User: My target is an Ig-like C2-type domain of human Contactin-4: PNWIQKINDIHVAMEENVFWECKANGRPKPTYKWLKNGEPLLTRDRIQIEQGTLNITIVNLSDAGMYQCLAENKHGVIFSNAELS

My starting design is a 94-residue minibinder: GKSAEVEVDDKPILRVEIEKLEESDDRVRVRVKVYNSDNEVIVDAMPRKISDDVFASTYVNRKHGIRAFIVLIRDGDKIKLILSLNGVQFEIIQ

Backbone model:
């Protein structure tokens, strides 16, 4: 796969919202995964994940970290990295 | 384990070691170490398995001011390591 849209570092105040979108092309169409500090990140509570989109509402200190978007198909995998501070 | 050097202008600036700590039918554990030109360890990470052939982690070294993203991809007999150090990306194929 190849990137159409990568993610970039975000600096936010507490209780603001964060939105990231990564997009990749490829055949077959790639699937997406999100990681925080090297660990799988899934939809829960204030965190909403849909394919290559990640929303974090009402950011708190625990949301700071190193994030990765992974786009994968049978032909390969690519990553886009960003930090939230 | 496997070892590689990253060079700029024919001078090694990083040395990377990939060590397989454990491999069984159900479990593979690997360690990735990165050394700077002074032979100091600036990254020492154990990437987690994310999918069948993909391992990932982050690493923070406050002493050397390093913030690293690490992705290791297996492709048959080859290993592709994608390493980002403070926003600078390196790709190493072994």

How does it sit on the target?

Advisor: Its strands lie against a target face made mostly of strands. Binder F69 rests on target M66, Q68 and N81, and binder T58 on target N37 and M66. Binder R67 also meets M66 and forms a salt bridge with target E83. Binder I50 covers target L35 and P40, while binder S51 hydrogen-bonds to target E72. Binder V54 and I73 contact target V77, and binder V71 contacts target F79. All structures and binding outcomes here are computed predictions, not measurements.

User: Is the A56N and T58W variant worth synthesizing for tighter binding?

Advisor: No, it is predicted to bind far worse. Binder A56 originally grazes target L35, G38 and Q68, while T58 fits against target N37 and M66. The variant has no reliable placement. The larger side chains may crowd this patch, but neither can be blamed alone.

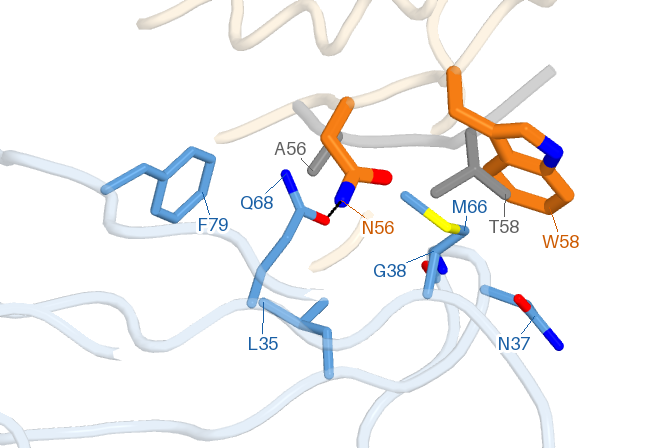
T58W and A56N near target L35, N37, M66 and Q68, with old side chains gray, new ones orange and target residues blue. Only one of the repeated predictions is pictured each time, with dashes for its possible hydrogen bonds; some don't hold up in repeat predictions, and the text doesn't count them.

User: Would I93H make the binder better?

Advisor: Probably not; predicted binding is about the same. Neither isoleucine nor histidine makes lasting contact with the target here.

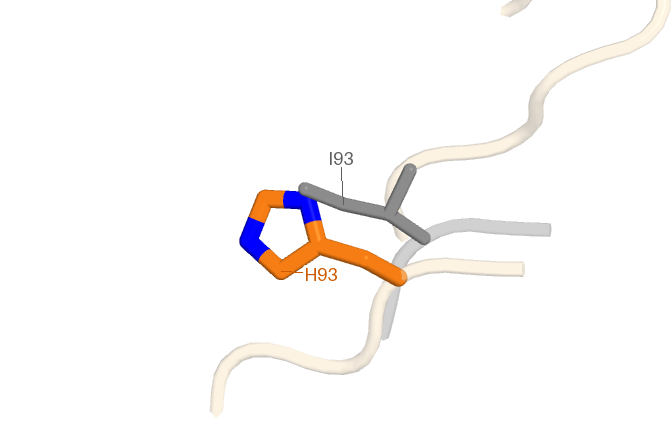
I93H, with no target residue close enough to draw.

User: Is binding better after I50V with A68G?

Advisor: No, it is predicted to be far worse. Binder I50 starts on target L35 and P40, and binder A68 brushes target M66; afterward, no dependable pose emerges. Glycine may loosen the strand carrying binder F69, though this trial cannot separate the edits.

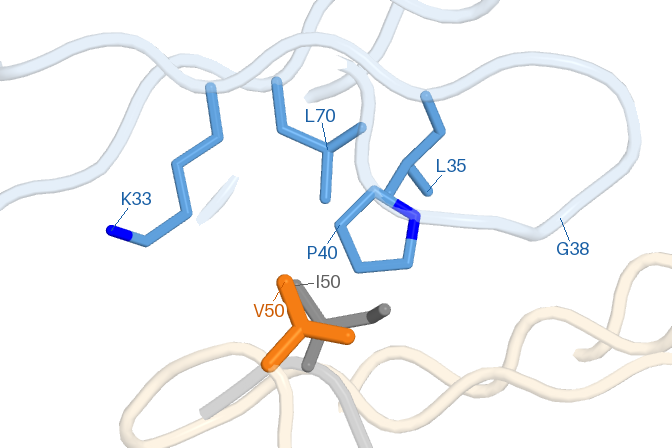
I50V near target K33, L35 and P40.

User: Does K11T weaken or strengthen the grip?

Advisor: Neither; the modelled grip is essentially unchanged. Lysine and threonine both lack a steady target partner here, so the lost charge seems unimportant.

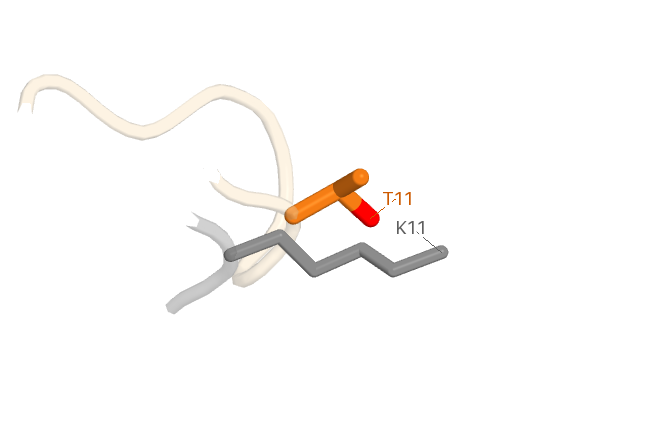
K11T, with no target residue within drawing range.

User: Is I50V with S51P worth synthesizing?

Advisor: No, expect much worse binding. The original pair supplies packing on target L35 and P40 and a hydrogen bond to target E72, but the variant cannot be placed with confidence. Proline lacks serine's hydroxyl and suits strands poorly, making it a plausible, unproven cause.

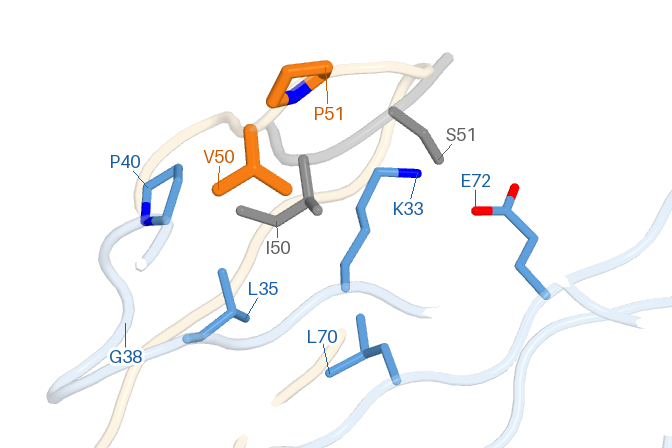
I50V and S51P near target L35, P40 and E72.

User: Would K80R with Q89E make the binder better?

Advisor: Probably, yes; predicted binding improves, and this becomes the working design. Neither old residue has steady target contact. Now binder R80 skims target V77, and binder E89 skims target F79 and N81. Binder F69 also gains target A82 and E83, suggesting closer seating, though neither edit earns individual credit.

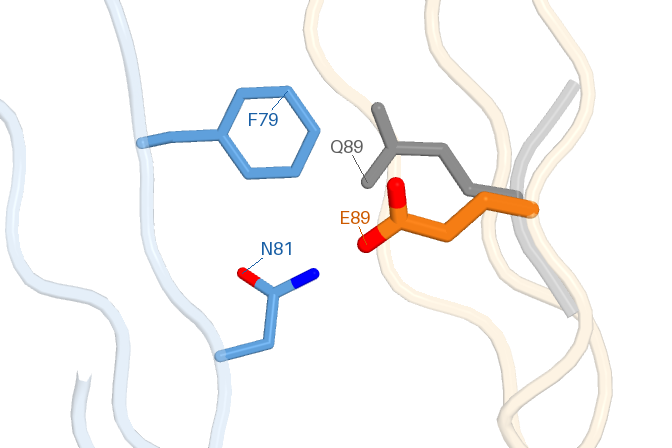
Q89E near target F79 and N81.

User: Is binding better after R48K with I82V?

Advisor: Not better; the prediction is about level, so neither is kept. Lysine preserves arginine's packing and salt bridge with target E39, and valine, like isoleucine, rests on target F79. Both retain the original chemistry.

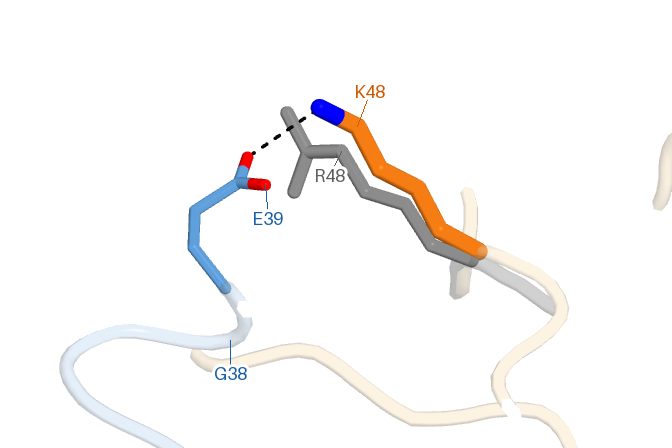
R48K near target G38 and E39.

User: Does V60M with F69M weaken or strengthen the grip?

Advisor: It greatly weakens the predicted grip. Binder V60 lightly touches target M66, while binder F69 spans target M66, Q68 and N81 through E83. With both methionines, the pose becomes uncertain. A flexible chain may replace that flat ring poorly, although V60M could contribute.

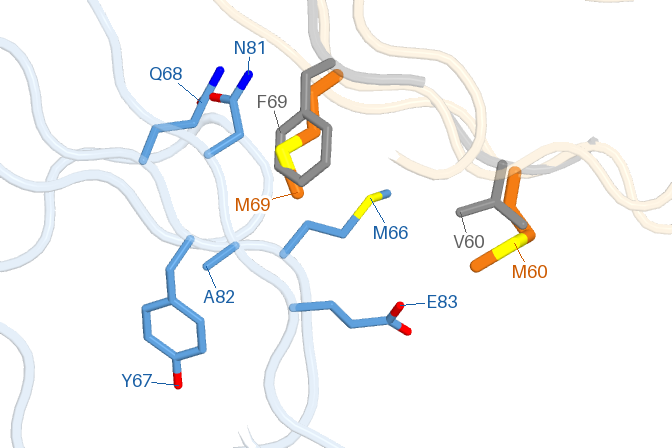
F69M and V60M near target M66, Q68 and N81.

User: Is A56Q with F69M worth synthesizing?

Advisor: No, computed binding is far worse. Binder F69's broad ring goes again, and glutamine adds bulk where alanine just reaches target L35, G38 and Q68. No convincing pose results, and either edit could be responsible.

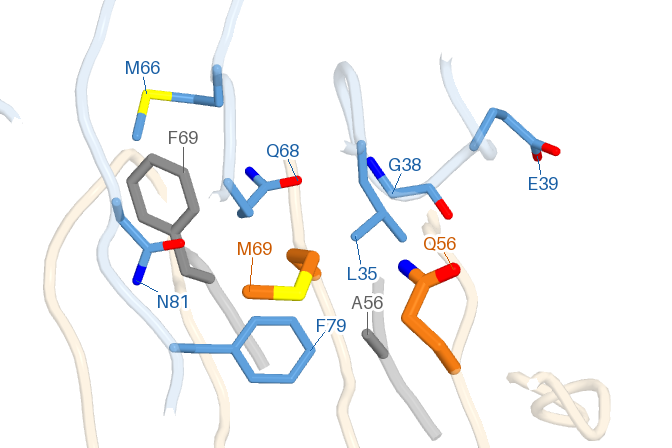
F69M and A56Q near target L35, M66, Q68 and N81.

User: Would A68L with I82F improve the binder?

Advisor: Probably not; it looks worse in the prediction. Binder residue 68 still grazes target M66, and residue 82 still lies on target F79. Binder R62 and R67 gain salt bridges to target E83 and D9 respectively, while binder F69 loses E83. These mixed changes do not clearly explain the decline.

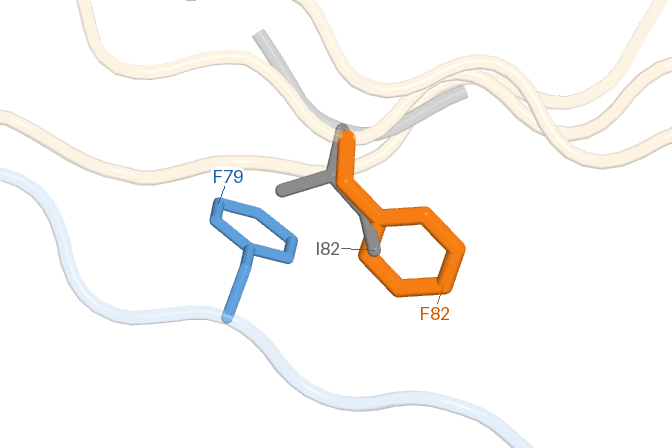
I82F beside target F79.

User: Is binding better after V54I, or not?

Advisor: No, it is predicted to be worse. Isoleucine keeps valine's contact with target V77, but binder S51 loses its hydrogen bond to target E72, and binder R67 stops packing against target M66 and E83. The extra carbon may shift how the binder sits.

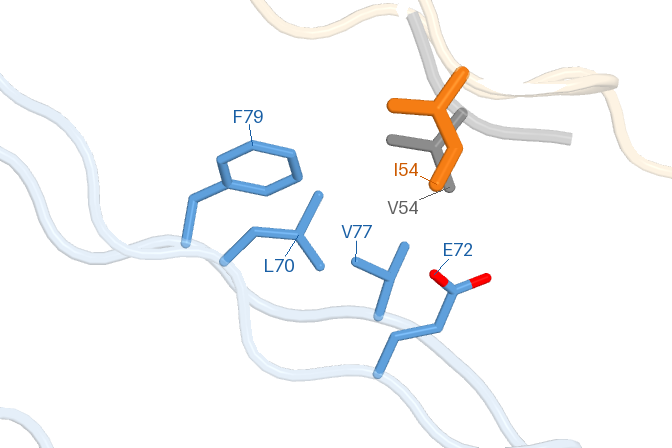
V54I near target E72, V77 and F79.

User: Does I50V with S84D weaken or strengthen the grip?

Advisor: It strengthens the predicted grip, and both edits join the working design. Binder V50 keeps target L35 and adds a backbone hydrogen bond to target K33. Binder D84 hydrogen-bonds to target N81, which serine only brushes; a carboxylate suits that amide. Binder R67 gains a salt bridge to target D9, while binder F69 loses target E83. Credit cannot be divided, but valine is tolerated here, casting suspicion on its earlier partners, A68G and S51P.

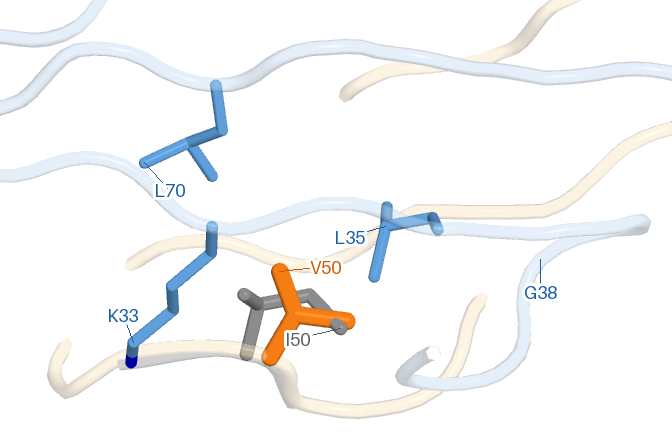
I50V near target K33 and L35.

User: Is V50Q with S57H worth synthesizing?

Advisor: No, it is expected to bind far worse. Binder Q50 stays on target L35 but trades the bond to target K33 for one to target G38's backbone. Binder H57 adds target N37 to serine's faint contacts with G38 and Q68. Binder S51 loses its bond to target E72, so the larger polar residues may displace that strand.

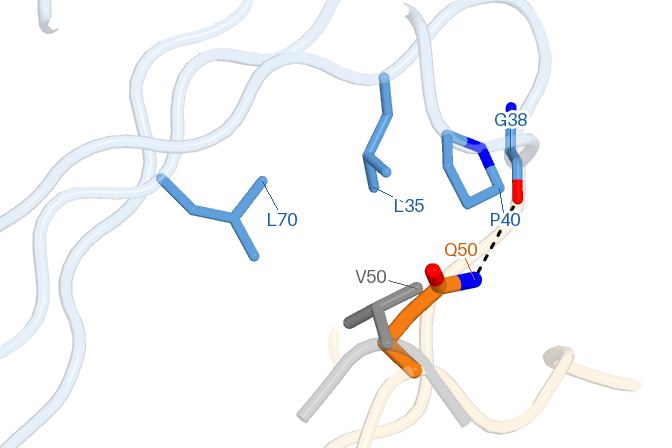
V50Q near target L35, G38 and P40.

User: Would S51M with F69I make the binder better?

Advisor: Probably not; predicted binding is much worse. The edits remove the hydroxyl that bonds to target E72 and the ring covering target M66, Q68, N81 and A82. No trustworthy pose remains, and either loss could matter.

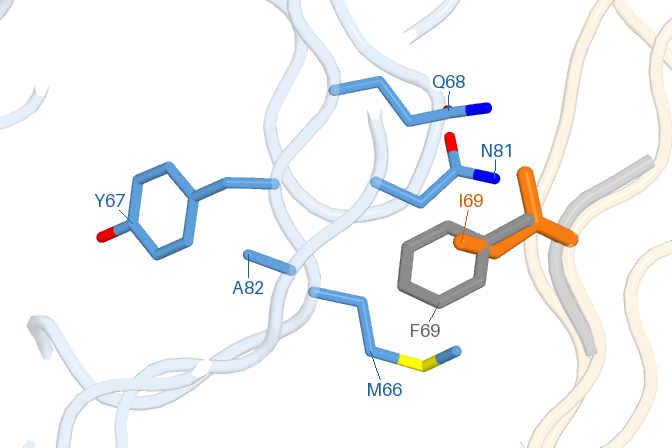
F69I, laid onto the earlier design's pose, near target M66, Q68, N81 and A82.

User: Is binding better after V71G?

Advisor: Better, yes, by prediction, so the working design takes it. Glycine scarcely reaches target F79, where valine packs. However, binder A56 now settles on F79, binder I70 makes a backbone hydrogen bond to target Q68, and binder R80 bonds to target V77's backbone. Removing bulk probably lets the surfaces draw closer.

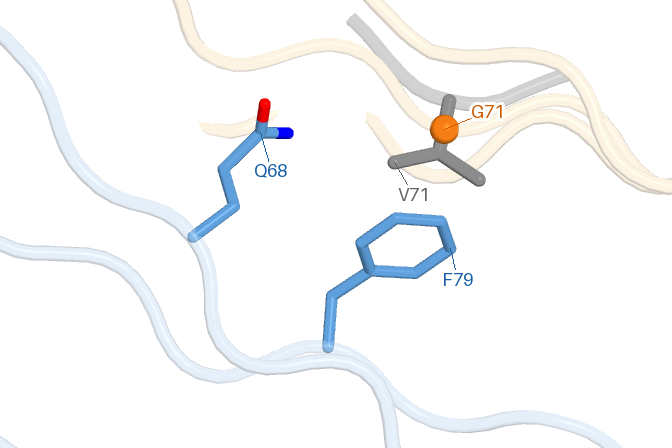
V71G near target Q68 and F79.

User: Does T58N with E89L weaken or strengthen the grip?

Advisor: It weakens the modelled grip. Binder N58 retains threonine's contacts with target N37 and M66, but binder L89 loses glutamate's light touch on target F79, and binder A56 no longer packs there. Asparagine favors strands less than threonine does, which may matter, though its effect is not isolated.

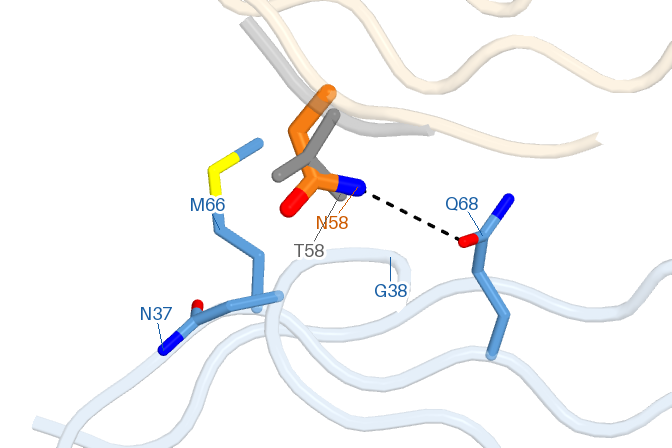
T58N near target N37 and M66.

User: Which design is best overall?

Advisor: The one carrying I50V, V71G, K80R, S84D and Q89E, which has a confidently modelled interface and is predicted to bind far better than the start: GKSAEVEVDDKPILRVEIEKLEESDDRVRVRVKVYNSDNEVIVDAMPRKVSDDVFASTYVNRKHGIRAFIGLIRDGDKIRLILDLNGVEFEIIQ

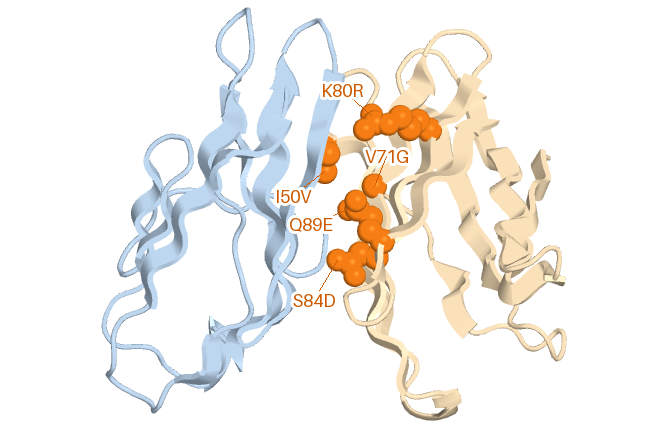
The whole final complex, with the target pale blue, the binder pale orange and side chains that differ from the start as orange spheres.

User: What does this target want from a binder?

Advisor: The predictions favor close-fitting strands with an aromatic ring at binder 69, over target M66, Q68, N81 and A82. Every replacement of F69 fares far worse, though always alongside another edit. Compact binder residues fill in around it: V50 on target L35, V54 on target V77 and F79, and T58 and V60 on target M66. Target F79 also takes binder A56 and an aliphatic residue at 82, with glycine at 71 apparently making room.

The favored polar contacts are a positive residue at binder 48 for target E39, binder R67 for target D9 and E83, and hydrogen bonds from binder S51, R80 and D84 to target E72, the V77 backbone and N81 respectively. Binder I70 adds a backbone bond to target Q68.

The predictions argue against extra bulk at binder 54 and, less certainly because the edits are paired, against enlarging 56 through 58, placing glutamine at 50, or replacing S51 or A68. The edits at binder 11 and 93, off the interface, offer no predicted gain.